# Substitutions in a nanobody designed against a YdhG-like domain-containing protein

The target was a YdhG-like domain-containing protein: MVDKTTDRQAEPRLLSGGNPQIAKGEGDGPVQAYIAAMPGWKSEVGRRLDGLIMRTVPDAHKAVKWNSPLYGMKGDGWFLGIHCFNKYIKVAFFRGAGLKPVPSGESKTAETRYFHIHEEDEIDEAQFTEWVKQASLLPGEKM

The starting nanobody, numbered sequentially like the target, was: QVQLQESGGGLVQPGGSLRLSCAASGTISKRHVMGWYRQAPGKERELVASINVFFPDQYAESVEGRFTISRDNVKNTLYLQMNSLKPEDTAMYYCRDFKTDSWGQGTQVTVSS

Computed backbone of the complex, before any changes:
Amino acid sequence: MVDKTTDRQAEPRLLSGGNPQIAKGEGDGPVQAYIAAMPGWKSEVGRRLDGLIMRTVPDAHKAVKWNSPLYGMKGDGWFLGIHCFNKYIKVAFFRGAGLKPVPSGESKTAETRYFHIHEEDEIDEAQFTEWVKQASLLPGEKM
Amino acid sequence: QVQLQESGGGLVQPGGSLRLSCAASGTISKRHVMGWYRQAPGKERELVASINVFFPDQYAESVEGRFTISRDNVKNTLYLQMNSLKPEDTAMYYCRDFKTDSWGQGTQVTVSS
């Protein structure tokens, strides 16, 4: 007599908004674990964003802190973060007020601006790449 | 360095409410990322809620809609409002400041039966 089902396997827990819970860590490994755990359509978008960021700024350092992928320049803090919500992905430009054009998503801080990506959106890769390039040249957020 | 002290735990009936407080003895700013963790006997410490100026407050799925994290920067205090408590919420609750990686000593929450 075969035993009944056991829980198939542990998957990363999702926090409110469907944001993956990934242990804090430096480097590509934790970031790739986050991207793989992103729900549904968001995982492919996460891979695409990571690729665009690293192609644009090959020297960027990445980490997961806060259950969020962060990208920054060594010794200069973070310029970009990614966070999942139920209906969209939020990209934070921590110095977004200094970008041309300024990303439209306002924040509660003077400098941070957001770029939101919904399932039906076509991502303007040229615009995103230009923002990443500009952001990488500004002083980062020392969270 | 920030020193943290939790309070407000206790024994409560299922469906009840408690408000946990975490007093910080060092200067914290609204940019400090802080959170609440819990640990039941024999289990690993798990994130319950966190507060961050850059991203929305985060909650474990099991507490979403029932628990609310907040912070009073004048009093230098982090709060966790816990409503609709369940026996599964029984645990030692810890406050954490992520910037300094500081932990409090914990406060026990027990939801009867």

All structures and effects on binding described here came from computation, not experiment.

## 1. I51→V

The binder's I51, in CDR2, had no steady contact with the target. Here I51→V was predicted to keep binding steady. Valine made no lasting contact either, so the lost methyl group probably mattered little. The starting design was retained.

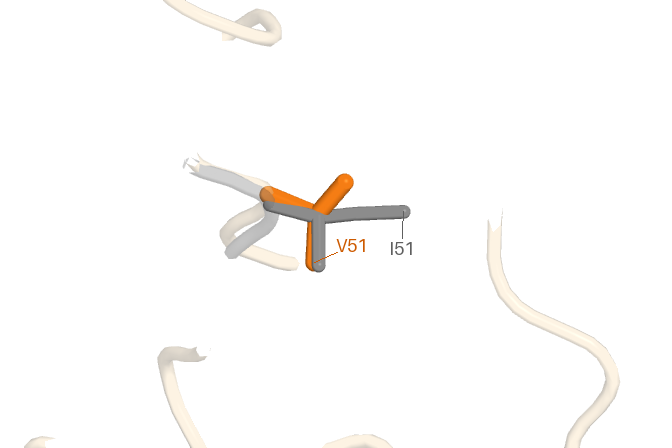
Close-up of I51→V, with the old side chain gray and the new one orange; target residues, blue in these views, are too distant to be drawn. Only one of the repeated predictions is pictured each time, with dashes for its possible hydrogen bonds; only those that persist from model to model count as bonds in the text.

## 2. Y59→V

The backbone of the binder's Y59, in CDR2, hydrogen-bonded to target S16. The Y59→V variant was expected to bind less tightly than the best design so far. It could not be placed reliably on the target, which left the cause uncertain, although a side chain can influence how its backbone sits. Tyrosine stayed.

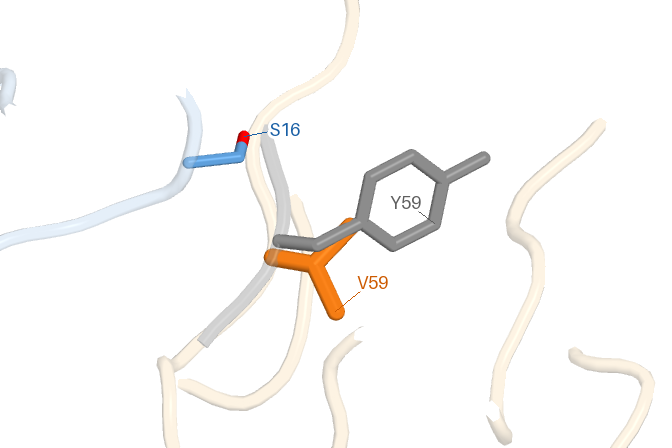
Close-up of Y59→V with target S16.

## 3. V33→I and F54→Y

In CDR1, the binder's V33 rested against target W66. In CDR2, F54 lay against target F94, E141 and M143, its backbone hydrogen-bonded to Y114. With V33→I and F54→Y, the binder appeared in the model to bind about as tightly.

Both new residues kept these contacts, and tyrosine added a hydrogen bond to target E141. Binder F55 and P56 reached target I82 and K90, respectively, while binder Q58 left target L15. Gains and losses may have balanced, and neither substitution was kept.

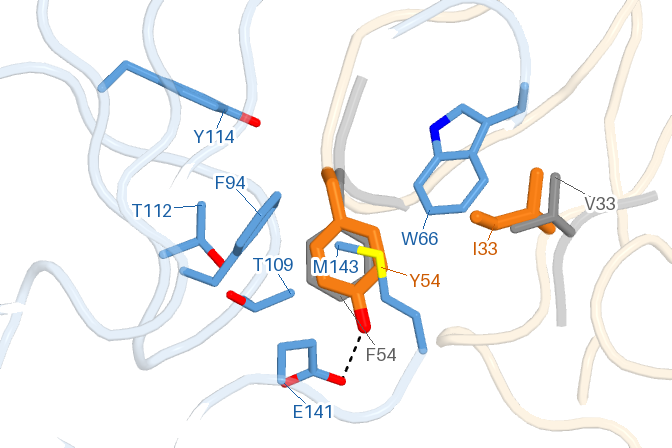
Close-up of V33→I and F54→Y with target residues including W66, F94, Y114, E141 and M143.

## 4. N52→W

The binder's N52, in CDR2, only grazed target W66. After N52→W, predicted binding rose sharply.

Tryptophan packed against target W66 and M143, and binder K99 gained packing and a backbone hydrogen bond with M143. The broad indole ring probably covered nonpolar surface that the small, polar asparagine had left exposed. This variant became the best design so far.

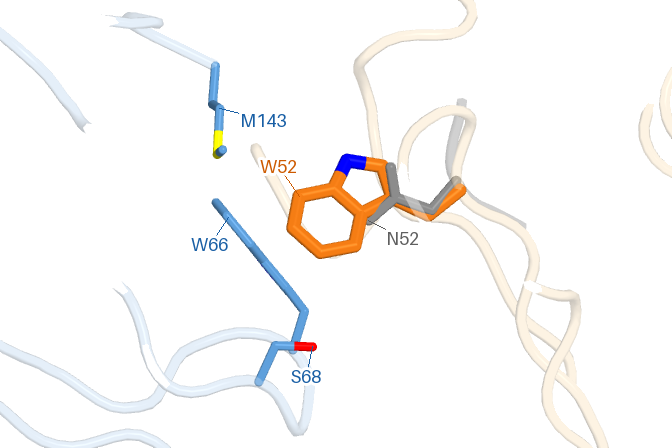
Close-up of N52→W with target W66, S68 and M143.

## 5. F54→N and P56→I

The binder's F54 now touched target F94, T112, E141 and M143 and bonded to Y114, while P56, also in CDR2, met target F85. Here F54→N and P56→I together lowered predicted binding greatly.

Asparagine hydrogen-bonded to target T112 and E141 but lost F94, M143 and Y114. Isoleucine touched target H83 and F85. Binder W52 and F55 picked up contact with target F94, but binder Q58 lost hydrogen bonds to target S16 and H83. Either the missing aromatic ring or the loss of proline's rigidity could have been responsible. Both substitutions were discarded.

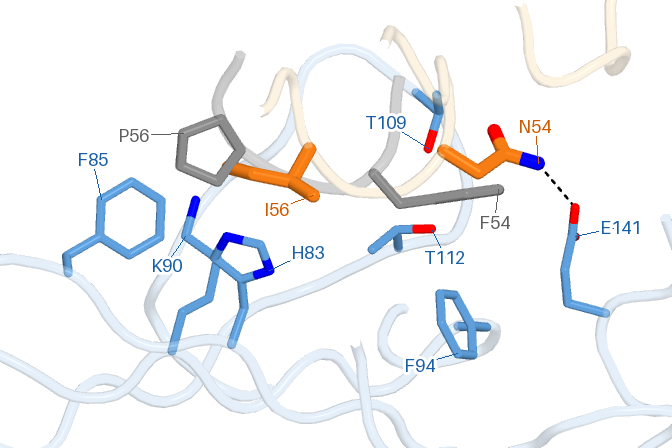
Close-up of F54→N and P56→I with target residues including H83, F85, F94, T112 and E141.

## 6. D57→E and Y59→R

In CDR2, the binder's D57 brushed target S16, while Y59 both packed against it and bonded to it through the backbone. The variant with D57→E and Y59→R was expected to bind less tightly than the best design so far.

Glutamate found no steady partner. Arginine preserved the backbone bonds but not the packing, and binder Q58 lost its bond to target S16. As with valine, removing the tyrosine ring may have unsettled this segment, though D57→E could share the blame. Neither was kept.

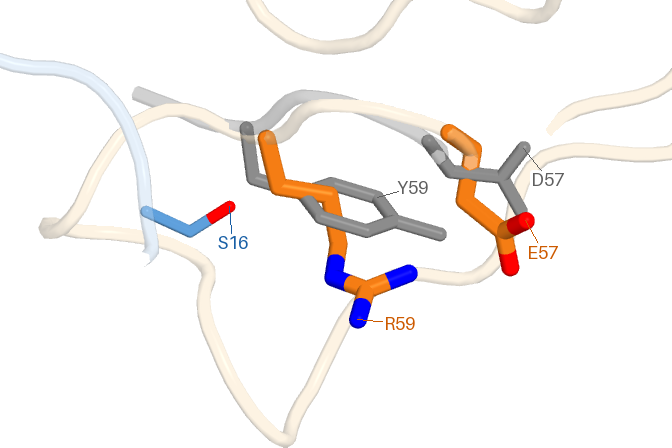
Close-up of D57→E and Y59→R with target S16.

## 7. K99→Q

The binder's K99, in CDR3, lay against target M143 and hydrogen-bonded to its backbone. With K99→Q, the binder was predicted to hold the target more tightly.

Glutamine gave up M143 and settled against target W66. A shorter, neutral side chain may have suited this aromatic surface better, enough to outweigh a lost hydrogen bond. The substitution was carried forward.

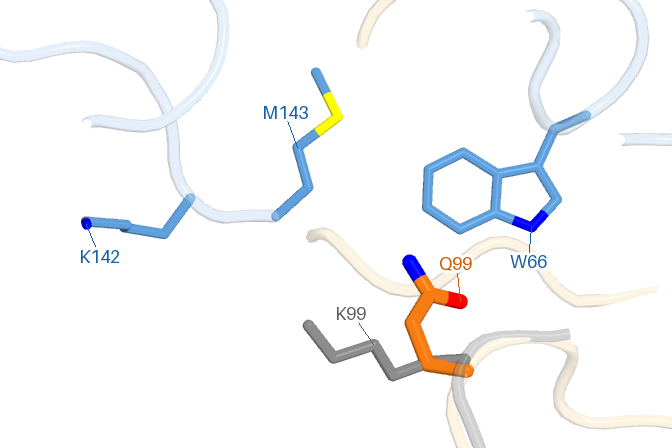
Close-up of K99→Q with target W66, K142 and M143.

## 8. F55→G

The binder's F55, in CDR2, nestled among target S68, G81, I82, H83, K90 and A92. After F55→G, predicted binding fell steeply. No dependable arrangement of the complex emerged. Glycine presumably emptied this site and made the loop more flexible, and phenylalanine was retained.

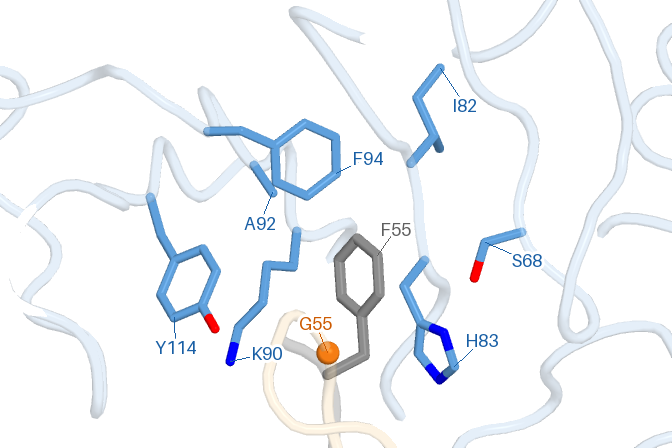
Close-up of F55→G with target residues including S68, I82, H83, K90 and A92.

## 9. F55→L

The same binder phenylalanine, seated on the target strands bearing H83 and A92, was next replaced by leucine. Here F55→L lowered predicted binding greatly.

Leucine only skimmed target S68, H83, K90, A92 and Y114. Binder F54 gained contact with target T109, and binder Q58 traded its bond to the target's S16 backbone for one to W66, while binder R31 stopped packing against target E141. Together with glycine, this suggested that the site needed the size and flatness of a ring, beyond simple hydrophobicity. F55 stayed.

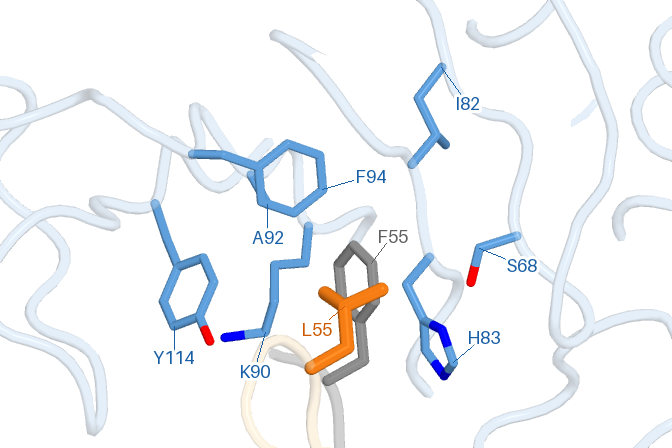
Close-up of F55→L with target residues including S68, H83, K90, A92 and Y114.

## 10. K30→S and F98→L

The binder's K30, in CDR1, had no steady target contact, whereas F98, in CDR3, leaned on target W66. The variant with K30→S and F98→L was expected to bind more tightly than the best design so far.

Serine also lacked a steady partner, and leucine still met W66. The contacts did not explain the gain, and neither substitution could be credited alone. Both were carried forward.

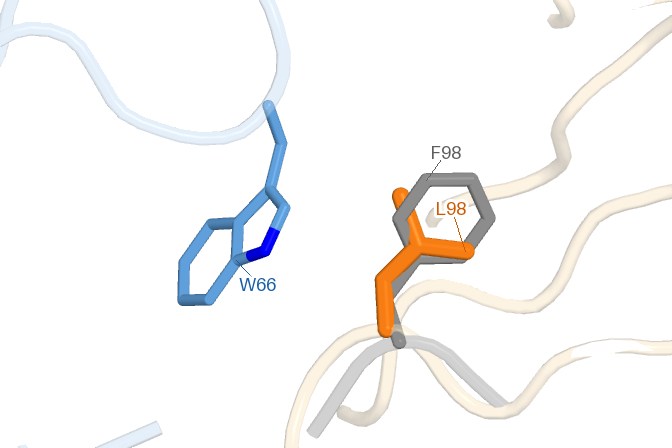
Close-up of F98→L with target W66.

## 11. L98→V

The binder's newly placed L98 lay against target W66. With L98→V, the binder appeared in the model to bind less tightly. Valine still touched W66, but its shorter side chain may have covered the ring less well. Leucine was retained.

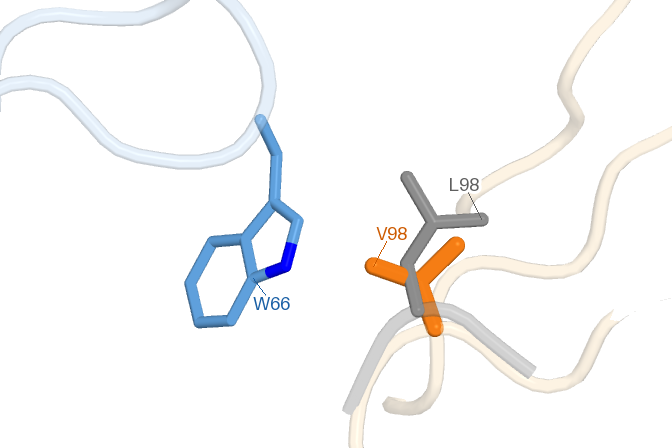
Close-up of L98→V with target W66.

## 12. Q58→R

The binder's Q58, in CDR2, packed against target L15, N19 and H83 and hydrogen-bonded to the latter two. After Q58→R, predicted binding dropped sharply.

Arginine kept the L15 and H83 packing, reached target F85 and bonded to the backbones of target S16 and C84. However, the original hydrogen bonds disappeared, and binder F55 lost target S68. Glutamine's amide can both donate and accept hydrogen bonds, so a longer, charged donor was probably a poor replacement. Q58 stayed.

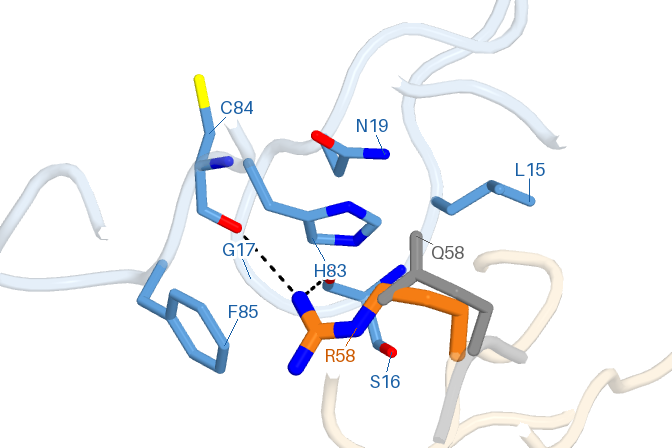
Close-up of Q58→R with target residues including L15, S16, N19, H83, C84 and F85.

## 13. L98→Y

The binder's L98, in contact with target W66, was next exchanged for tyrosine. Here L98→Y lowered predicted binding. Tyrosine met W66 too, so the contacts alone gave no explanation. Since both a smaller and a larger residue fell short, leucine may simply have fitted best, and it was kept.

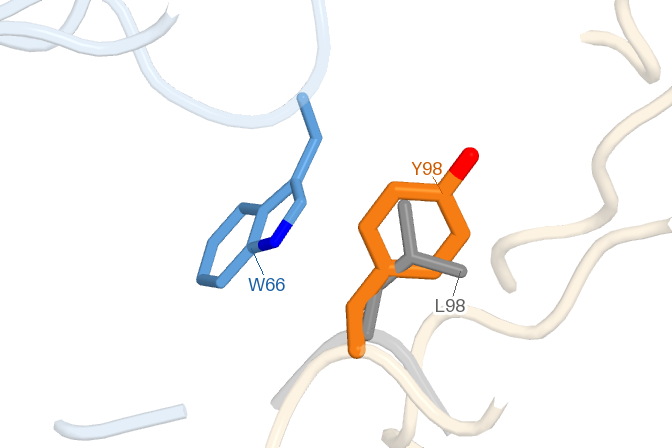
Close-up of L98→Y with target W66.

## 14. R31→E and P56→Q

In CDR1, the binder's R31 formed salt bridges with target E111 and E141, despite lying near target R95. Binder P56 touched target H83, F85 and K90. The variant with R31→E and P56→Q was expected to bind less tightly than the best design so far.

Glutamate lost the salt bridges and faced the like charge of E141, while glutamine kept only F85. Binder V53 and F55 also parted from target T109 and I82, respectively. Charge repulsion and poorer packing were both plausible causes, and the pair was discarded.

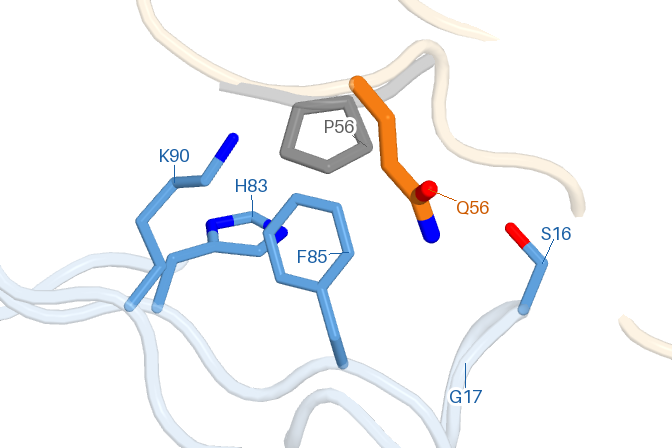
Close-up of P56→Q with target residues including H83, F85 and K90.

## 15. W52→F and Q99→V

The binder's W52 covered target W66 and M143, and its Q99 also met W66. With W52→F and Q99→V, the binder was predicted to bind far less tightly.

Phenylalanine kept both partners, but valine hardly reached W66. Binder V53 lost target T109, and binder P56 lost target K90. The smaller side chains probably left W66 less well covered, though their effects could not be separated. Neither was adopted.

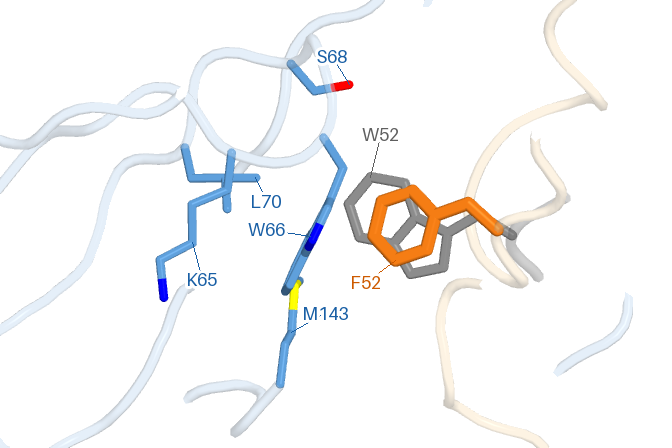
Close-up of W52→F with target residues including W66 and M143.

## 16. L98→I and Q99→S

The binder's L98 and Q99 both rested against target W66. After L98→I and Q99→S, predicted binding declined. Isoleucine maintained contact, whereas serine made only a glancing one. Serine, like valine before it, may have been too short, and isoleucine's different branching may also have mattered. The pair was discarded.

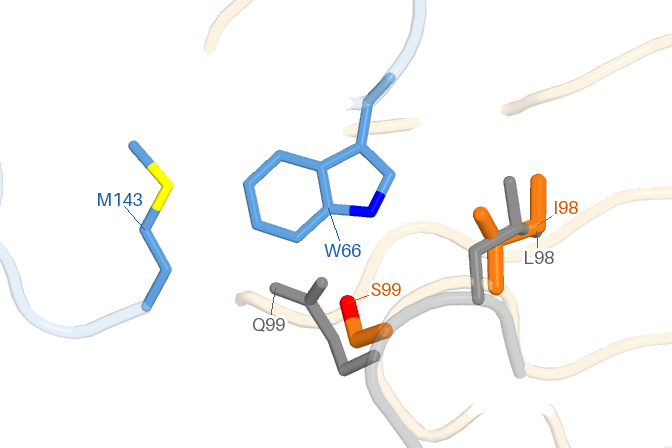
Close-up of L98→I and Q99→S with target W66 and M143.

## 17. D57→N

The binder's D57 made only faint contact with target S16. Here D57→N left predicted binding about the same. Asparagine touched S16 just as lightly, and binder V53 lost target T109. The negative charge seemed to contribute little, and the substitution was not adopted.

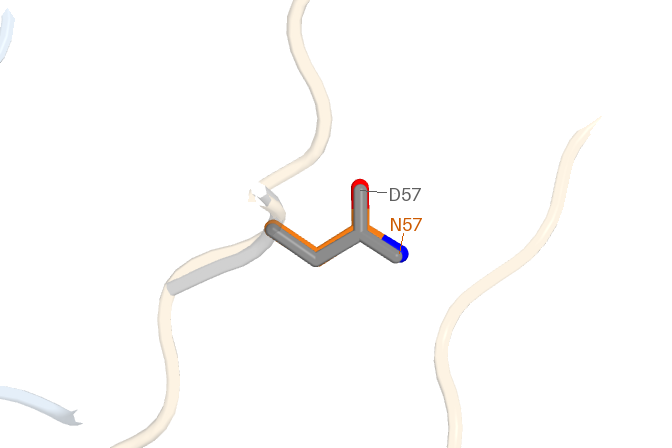
Close-up of D57→N, with no target residue near enough to be drawn.

## The final design and what the predictions favored

The best design overall, from variant 10, carried K30→S, N52→W, F98→L and K99→Q and was predicted to bind far better than the start, with a confidently modelled interface.

Its sequence was: QVQLQESGGGLVQPGGSLRLSCAASGTISSRHVMGWYRQAPGKERELVASIWVFFPDQYAESVEGRFTISRDNVKNTLYLQMNSLKPEDTAMYYCRDLQTDSWGQGTQVTVSS

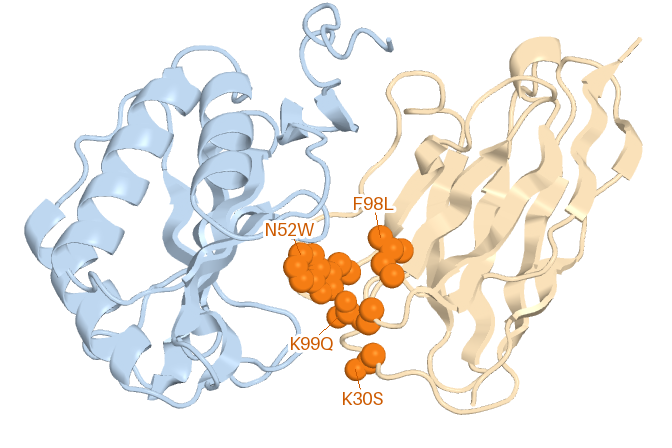
The final complex, with the target pale blue, the binder pale orange and side chains that differ from the start shown as orange spheres.

The predictions favored close coverage of target W66 and M143, with a large aromatic residue at binder position 52, leucine at 98 and a long, neutral glutamine at 99. They also favored aromatic rings in CDR2: phenylalanine at 55 against target H83 and A92, phenylalanine or tyrosine at 54 against target F94 and M143, and tyrosine at 59 beside target S16.

Among polar contacts, the models preferred binder Q58 bonded to target N19 and H83. Paired substitutions gave weaker support for a positive residue at binder position 31, facing target E111 and E141, and for proline at 56. The framework salt bridge from binder E46 to target R13 went untested, while positions 51 and 57 tolerated conservative changes.

The predictions argued against shrinking the side chains at binder positions 52, 54, 55 and 99, reversing the charge at 31, or placing arginine at 58. New hydrogen bonds were no guarantee of better predicted binding, and the largest gain came from filling out the packing against target W66 and M143.